A nanobody against an archaeal DUF371 domain-containing protein

The binder covered a surface built mostly of beta strands, where exposed isoleucines and a valine lay among acidic and basic side chains, with loops at the edges. It belonged to a DUF371 domain-containing protein from Archaea. All structures and binding outcomes described here were computed, not measured.

Target sequence: MEFVIHAKGHENVRALHKTTLEITKETYLTPRGDCIIGVSADKSMQDFPEEFKEKIRKSKRIIVEIEVEGIKDVVIGRGDERLILSHPTDIVIRKSDFICPRTLMIKANKGAKDINREIVEKLKNGANLTFRIIVE

Starting nanobody: EVQLVESGGGLVQAGGSLGLSCSASGLTGRIILAGWYRQAPGKQREFVARITSKGSTRYADTVKGRFTISRDNAKNTVYLQMNSLKPEDTAVYYCSSWTEDSRQYWGQGTLVTVSS

Here is the predicted structure of the unmutated complex.
């Protein structure tokens, strides 16, 4: 089961946060938001079908494909039965096991700092980003 | 050392078919995601198809209905069946794999030439 979110880069994308990675429906980004790789997302977790939310919560492996202008990076993490999956704007991937309303998945193997720097440079130039969530 | 080796490339006439395979050796972990990319002369590398370890597939729009990706998890091999080939499909085809730790590996590529 897959869900696709389209977002945009921003001149202030830095992608330097070691333990989290985020996309958001909000259009604003300052350099302090160093976990954010995409803004102006067209969907949030509120748009997840309930079947998809339940599959996320039960999954031991969630794959996120991040693609920008033909270049792909992959983040792998897991779900948890405690995931809320309802935040109206923000989607956060966490290397830790911390859960809040923004959390999509935990125990991820990458934070923003681990994302391919060629992708990050394209995002700084405003390139479009595809954020694809694969739950098996 | 991890190696991905493509095979099956060659010269084929338009409308024909060709099967590619990509064998992985030296792995220290499970392949989670595997796929095919291609690069035509003078163009950027483009996505063709990918498959997850559980068999979920995705295709580029330009190849849907003509190409089929599959895998044999026991052999760590990924296949690309290419049917109804067009001259526009001429490219070097690269396989790529992502292991459980999100490390990416690339093959050296295999040339497919489709003559008109």
């Amino acid at each position: 089961m897959e869900f696709v979110i389209h977002a945009k880069g921003h001149e202030n994308v830095r992608a330097l946060h070691k333990t989290t990675l985020e996309i958001t429906k909000e259009t604003y980004l300052t350099p302090r938001g160093d976990c954010i790789i995409g803004v102006s997302a067209d969907k949030s977790m509120q748009d997840f079908p309930e079947e998809f939310k339940e599959k996320i919560r039960k999954s031991k492996r969630i794959i996120v494909e991040i693609e920008v202008e033909g270049i792909k990076d992959v983040v792998i993490g897991r779900g948890d039965e405690r995931l809320i999956l309802s935040h109206p704007t923000d989607i956060v991937i966490r290397k830790s096991d911390f859960i809040c309303p923004r959390t999509l998945m935990i125990k991820a193997n990458k934070g923003a700092k681990d994302i391919n720097r060629e992708i990050v440079e394209k995002l700084k130039n405003g390139a479009n980003l595809t954020f694809r969530i694969i739950v098996e | 050392e991890v190696q991905l080796v493509e095979s099956g490339g060659g010269l084929v006439q338009a409308g024909g078919s060709l099967g590619l395979s990509c064998s992985a050796s030296g792995l220290t972990g499970r392949i989670i995601l595997a796929g095919w990319y291609r690069q035509a002369p003078g163009k950027q590398r483009e996505f063709v198809a990918r498959i997850t370890s559980k068999g979920s597939t995705r295709y580029a729009d330009t190849v849907k209905g003509r190409f089929t990706i599959s895998r044999d998890n026991a052999k760590n091999t990924v296949y690309l069946q290419m049917n109804s080939l067009k001259p526009e499909d001429t490219a070097v085809y690269y396989c790529s794999s992502w292991t459980e730790d999100s490390r990416q590996y690339w093959g050296q590529g295999t040339l497919v030439t489709v003559s008109s």

Residues are numbered sequentially along each chain, without an antibody numbering scheme. Every edit was to the binder, and each round was compared with the reference, the best design up to that point.

The first round made Arg58→Lys in CDR2. The arginine formed salt bridges with target Glu65 and Glu67 and lay against target Arg132. Predicted affinity was lower. Lysine stayed beside Arg132 but lost the salt bridges, and binder Glu100 lost its backbone hydrogen bond to target Asn109. Positive charge was apparently insufficient without arginine's reach and broad guanidinium group.

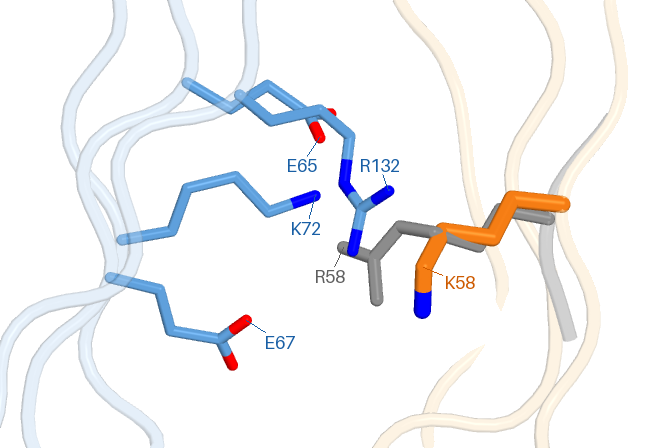
Arg58→Lys near Glu65, Glu67 and Arg132, with the old side chain gray, the new one orange and target residues blue. Dashes in these pictures mark polar contacts in a single prediction; some don't hold up in repeat predictions, and the text doesn't count them.

Ser102→Gly changed a CDR3 serine that hydrogen-bonded to target Asn109 and the Val74 backbone and rested on Lys110. Predicted affinity rose, and this became the reference. Glycine traded those contacts for a backbone hydrogen bond to Lys110, while binder Thr52 gained packing on target Ile63. Removing the side chain probably let the loop settle more comfortably.

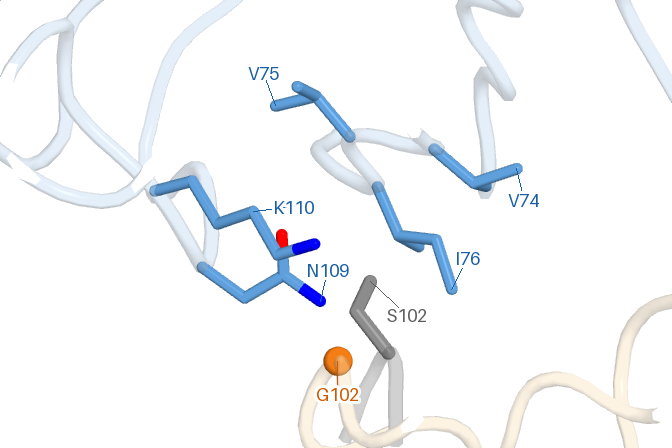
Ser102→Gly beside target Val74, Asn109 and Lys110.

Next came Arg58→Tyr + Trp98→Tyr + Gly102→Thr. Besides the Arg58 salt bridges and the new Gly102 bond, this involved a CDR3 tryptophan lying across target Lys72, Asp73 and Val74. Predicted affinity was far lower. Tyr58 offered a hydrogen bond to Glu67 in place of salt bridges, Tyr98 shifted to Val74 and Ile76, and Thr102 to Ile76 and Asn109. Binder Ile32 and Thr52 both left Ile63, suggesting a wider rearrangement that could not be assigned to one edit.

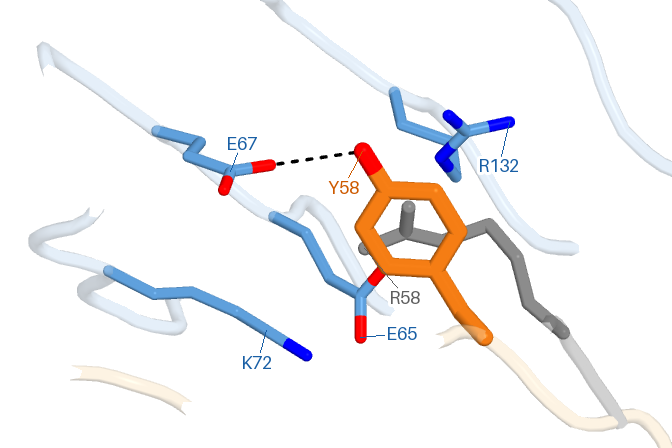
Arg58→Tyr with target Glu65, Glu67, Lys72 and Arg132.

In Leu33→Ser + Arg50→Val + Glu100→Ile, the CDR1 leucine had rested on target Glu65, the CDR2 arginine had paired with Glu2 and Glu65, and the CDR3 glutamate had bonded to Asn109 through its backbone. Predicted affinity dropped sharply, and no reliable binding arrangement emerged. Losing the Arg50 charge was a plausible cause, though it was not isolated.

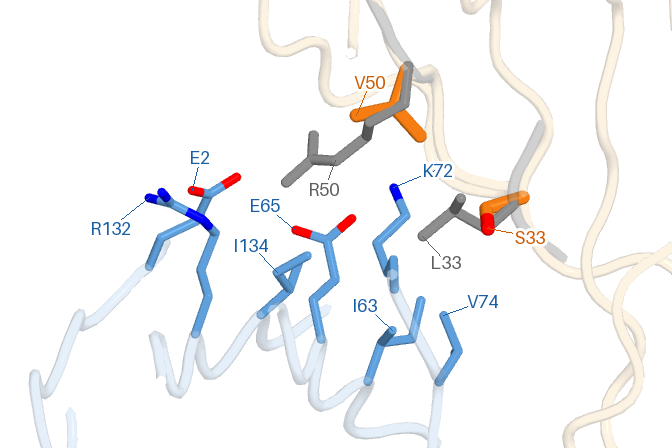
Arg50→Val and Leu33→Ser, overlaid on the reference pose, near target Glu2, Ile63 and Glu65.

Arg58→Ser + Thr99→Ile + Asp101→Asn replaced the arginine spanning Glu65 and Glu67, plus CDR3 residues that only grazed target Ile76 and Asn109, respectively. The result was a much lower predicted affinity, with the binder's placement uncertain. Serine is too short and uncharged to do the arginine's job, although the CDR3 edits may have contributed.

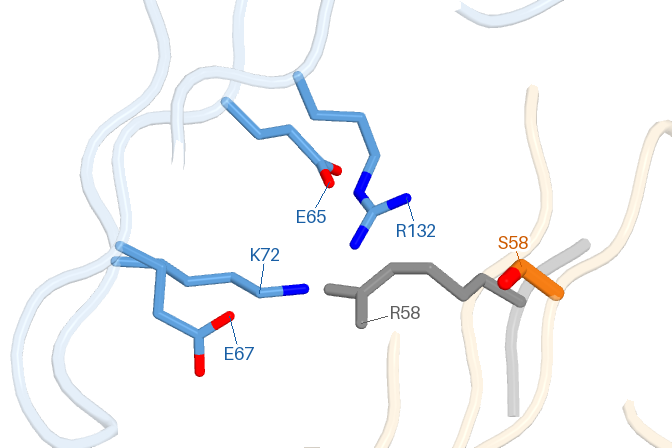
Arg58→Ser near target Glu65, Glu67 and Arg132.

Arg58→Tyr was then made alone, again at the residue paired with those glutamates. Predicted affinity fell steeply, and the model found no convincing pose. This edit was therefore enough for a large loss, probably because a rigid, neutral ring cannot compensate neighboring negative charges.

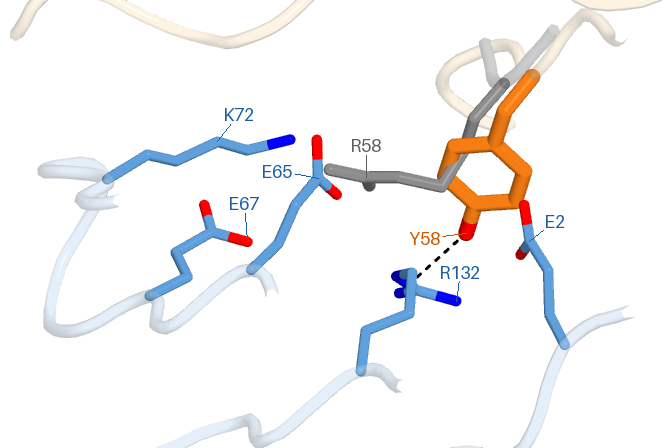
Arg58→Tyr among target Glu2, Glu65, Glu67 and Arg132.

Ile32→Val shortened a CDR1 side chain nestled against target Arg61, Ile63 and Ile76. Predicted affinity was essentially unchanged, and the reference kept isoleucine. Valine reached the same residues, so the extra carbon seemed to matter little.

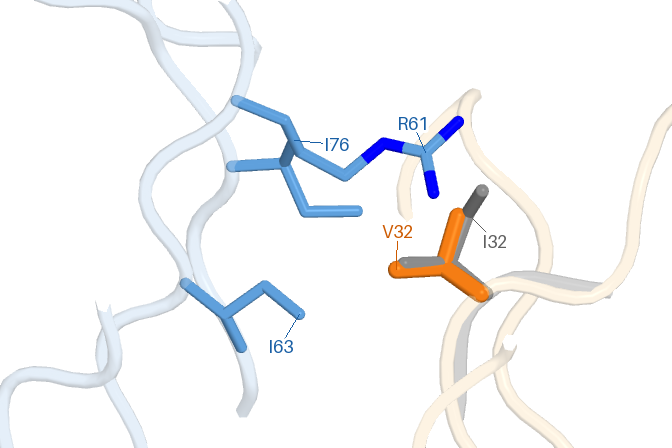
Ile32→Val against target Arg61, Ile63 and Ile76.

Ile32→Asp + Arg50→Lys + Thr99→Ala altered that same packing residue, the arginine paired with Glu2 and Glu65, and the threonine brushing Ile76. Predicted affinity was much lower, and the complex could not be modelled with confidence. A carboxylate against isoleucines would be costly, and lysine might pair less well with the glutamates, but these effects could not be separated.

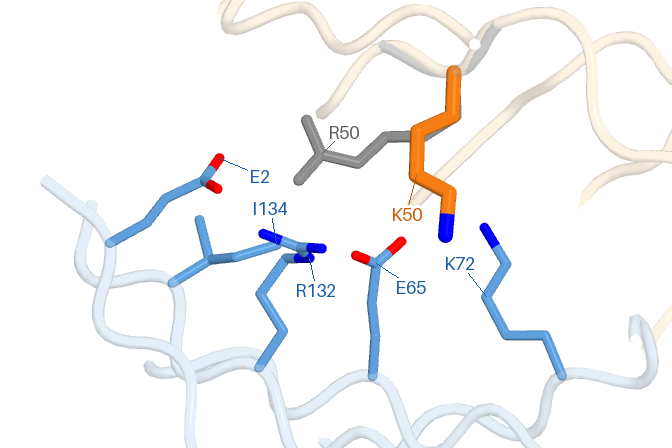
Arg50→Lys, overlaid on the reference pose, near target Glu2, Glu65 and Arg132.

With Arg58→Gln, the partner of Glu65 and Glu67 became a neutral amide. This lowered predicted affinity. Glutamine hydrogen-bonded to target Lys72, and framework Phe47 came to rest on that lysine too, but neither seemed to repay the lost salt bridges.

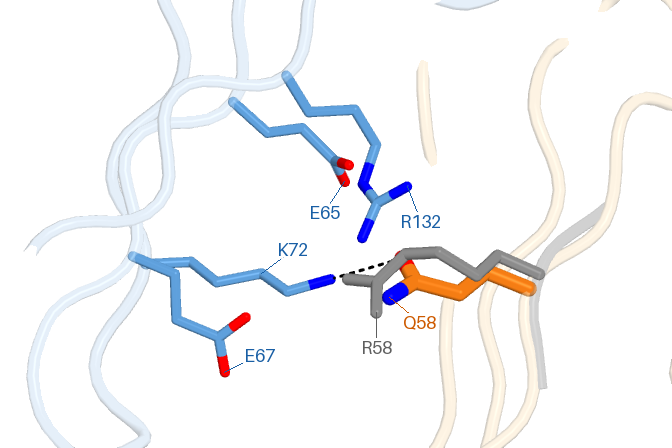
Arg58→Gln with target Glu65, Glu67 and Lys72.

The next round combined Ser53→Thr + Lys54→Glu + Gly102→Asn. In CDR2, the serine hydrogen-bonded to target Arg61 and the lysine lay on Glu136, while the CDR3 glycine bonded to Lys110. Predicted affinity came out far lower, without a dependable pose. Repulsion between Glu54 and Glu136, or crowding at position 102, might have been responsible.

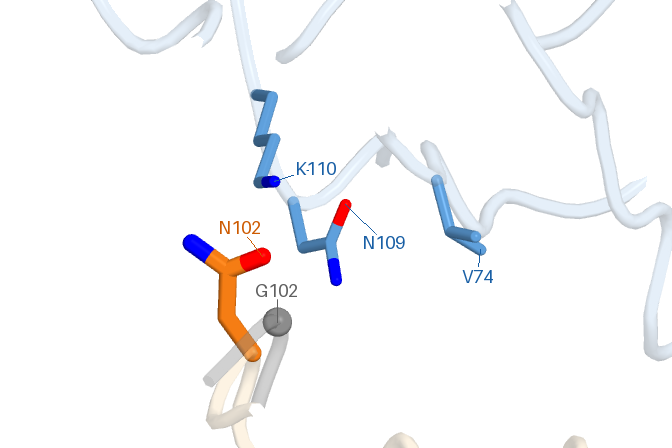
Gly102→Asn beside target Val74, Asn109 and Lys110.

Lys54→Gly removed the side chain lying on Glu136, which had made no salt bridge despite its opposite charge. Predicted affinity was higher, and the edit was carried forward. Gly54 hydrogen-bonded to Glu136 through its backbone, although binder Thr52 no longer packed on that residue. Glycine probably let the main chain turn toward the glutamate.

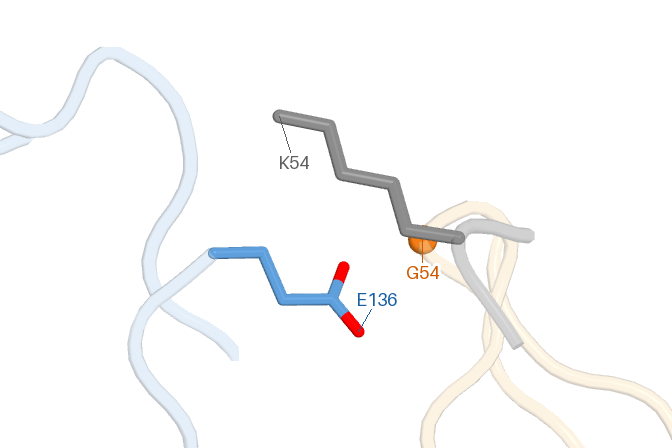
Lys54→Gly next to target Glu136.

Leu33→Phe + Ser53→Ile + Thr57→Ile followed. Leu33 touched Glu65, Ser53 bonded to Arg61, and Thr57 in CDR2 had no consistent target contact. Predicted affinity increased, making this the new reference. Phe33 spread across Ile63, Glu65 and Val74, and Ile53 packed on Arg61 as binder Ile32 withdrew from it. Ile57 still had no lasting contact. Fuller coverage of nonpolar surface was a reasonable explanation, but the gain belonged to the set.

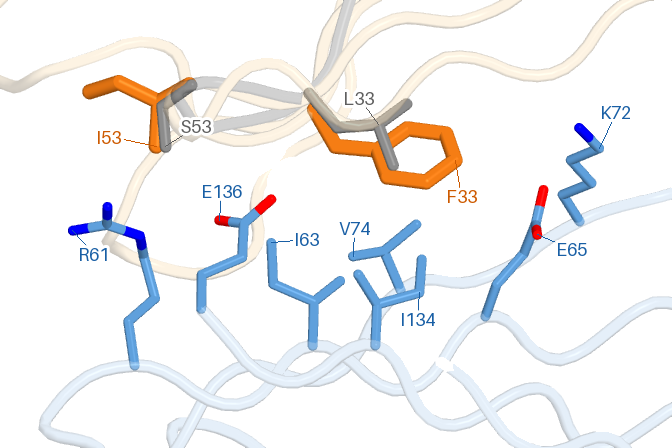
Leu33→Phe and Ser53→Ile near target Arg61, Ile63, Glu65 and Val74.

Trp98→Tyr was tested alone, on a tryptophan that covered Lys72, Asp73 and Val74 and by now also hydrogen-bonded to Asp73. Predicted affinity declined. Tyrosine still packed on Asp73 and Val74, but bonded to the Lys72 backbone instead of covering that residue, and lost the Asp73 bond. The larger indole likely fitted this stretch better.

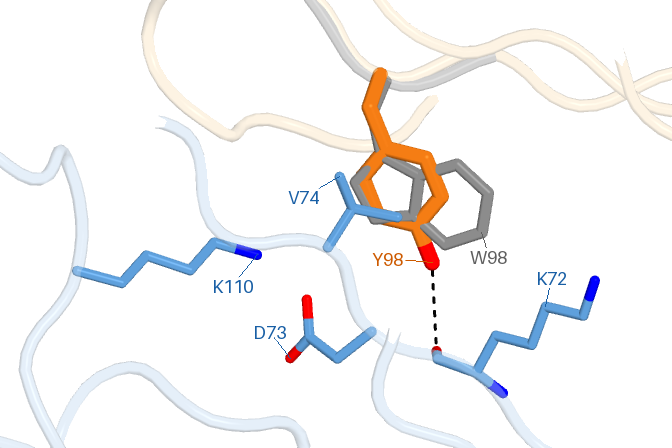
Trp98→Tyr over target Lys72, Asp73 and Val74.

In Arg30→Ser + Ile32→Val + Thr52→Asn, the CDR1 arginine had sat near the like-charged target Arg61, Ile32 had touched Ile63 and Ile76, and the CDR2 threonine had packed on Ile63 while hydrogen-bonding to Glu136. Predicted affinity was far lower, and no trustworthy pose was obtained. Valine had been tolerated in an earlier reference and Ser30 should have eased repulsion, so suspicion fell on Asn52, without proof.

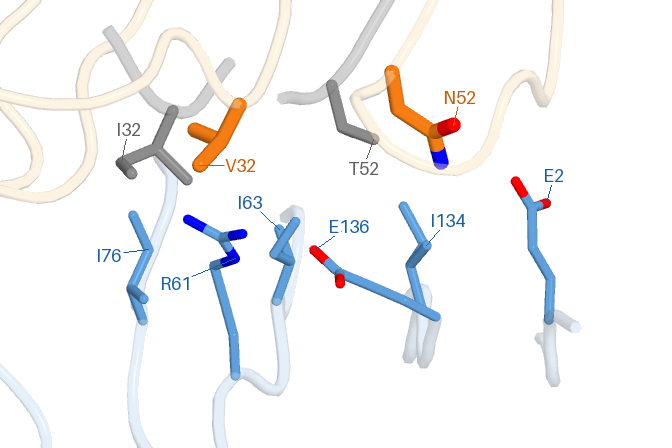
Ile32→Val and Thr52→Asn near target Ile63, Ile76 and Glu136.

Thr52→Gly took away the side chain linking Ile63 and Glu136. A large fall in predicted affinity followed. Glycine only skimmed Glu136, and binder Arg50 lost its salt bridge to Glu2. New contacts, including Phe33 on target Ile134 and the Ser56 backbone with Glu136, did not compensate. Threonine's methyl and hydroxyl appeared well matched to this mixed site.

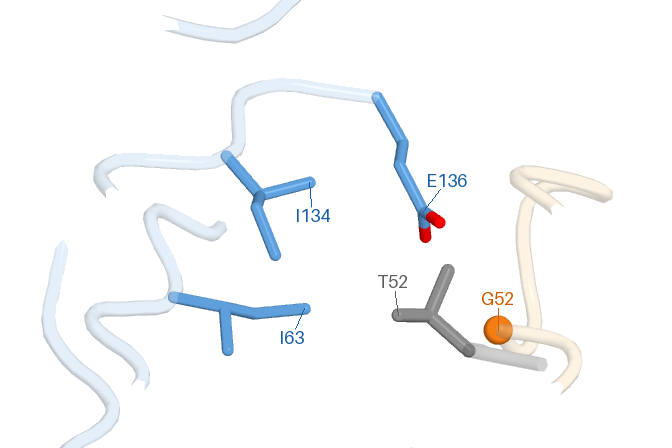
Thr52→Gly with target Ile63, Ile134 and Glu136.

Gly102→Ser restored the starting residue where the glycine backbone bonded to Lys110. Predicted affinity was much lower. Serine again bonded to Asn109 and rested on Lys110, but the Lys110 backbone bond was gone, and binder Phe33 lost Ile63. As in the earlier comparison, serine here coincided with poorer packing on Ile63, hinting that it shifted the whole binder.

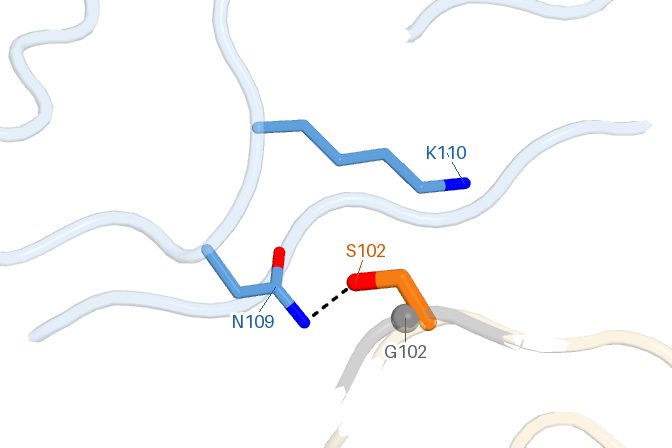
Gly102→Ser beside target Asn109 and Lys110.

Gly54→Thr put a branched side chain where the backbone bonded to Glu136. Predicted affinity fell a long way. Thr54 merely packed on the glutamate, Thr52 lost its own hydrogen bond to it, and Phe33 came off Ile63. The added bulk probably disturbed the fit of CDR2.

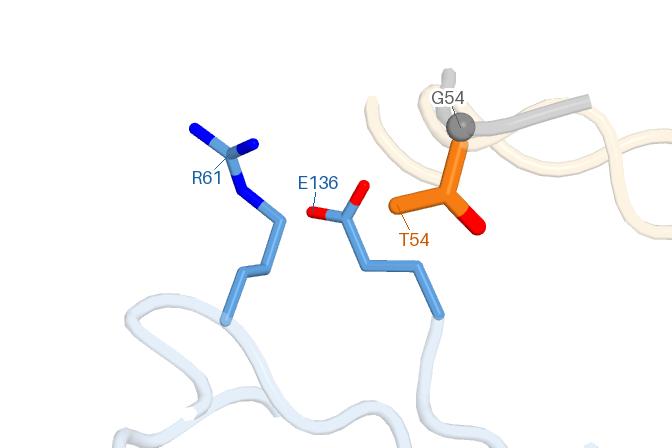
Gly54→Thr near target Arg61 and Glu136.

The best design overall carried Leu33→Phe + Ser53→Ile + Lys54→Gly + Thr57→Ile + Ser102→Gly. Its predicted affinity was far higher than that of the starting nanobody, and its interface was modelled with confidence.

Final nanobody: EVQLVESGGGLVQAGGSLGLSCSASGLTGRIIFAGWYRQAPGKQREFVARITIGGSIRYADTVKGRFTISRDNAKNTVYLQMNSLKPEDTAVYYCSSWTEDGRQYWGQGTLVTVSS

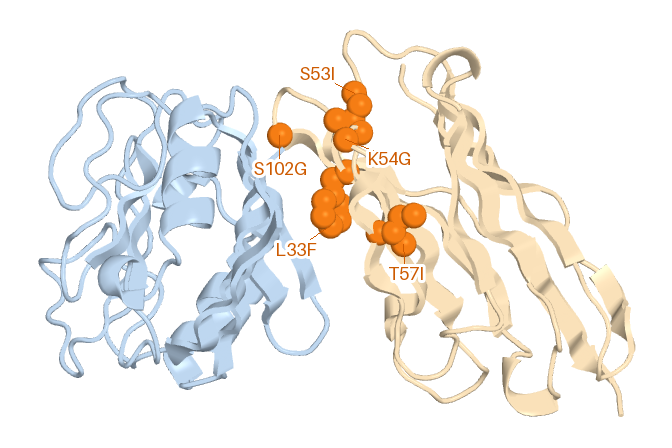
The final complex, with the target pale blue, the binder pale orange and side chains that differ from the start as orange spheres.

Against this target, the predictions favored arginine at binder position 58, spanning target Glu65 and Glu67 despite the positive charges nearby. Lysine, glutamine and tyrosine each lowered predicted affinity there. Arg50 served Glu2 and Glu65 similarly, though it was only replaced in combinations. The nonpolar patch of Ile63, Val74 and Ile76 suited hydrophobic cover from isoleucine or valine at 32 and phenylalanine at 33, the latter supported only together with Ile53 and Ile57. Tryptophan was preferred to tyrosine at 98, over Lys72 to Val74, and threonine to glycine at 52, between Ile63 and Glu136. At the edges, the predictions favored glycine at 54 and 102, with backbone hydrogen bonds to Glu136 and Lys110. The changes to avoid were giving up the arginine salt bridges, trimming Thr52 or Trp98, and putting side chains back on those glycines.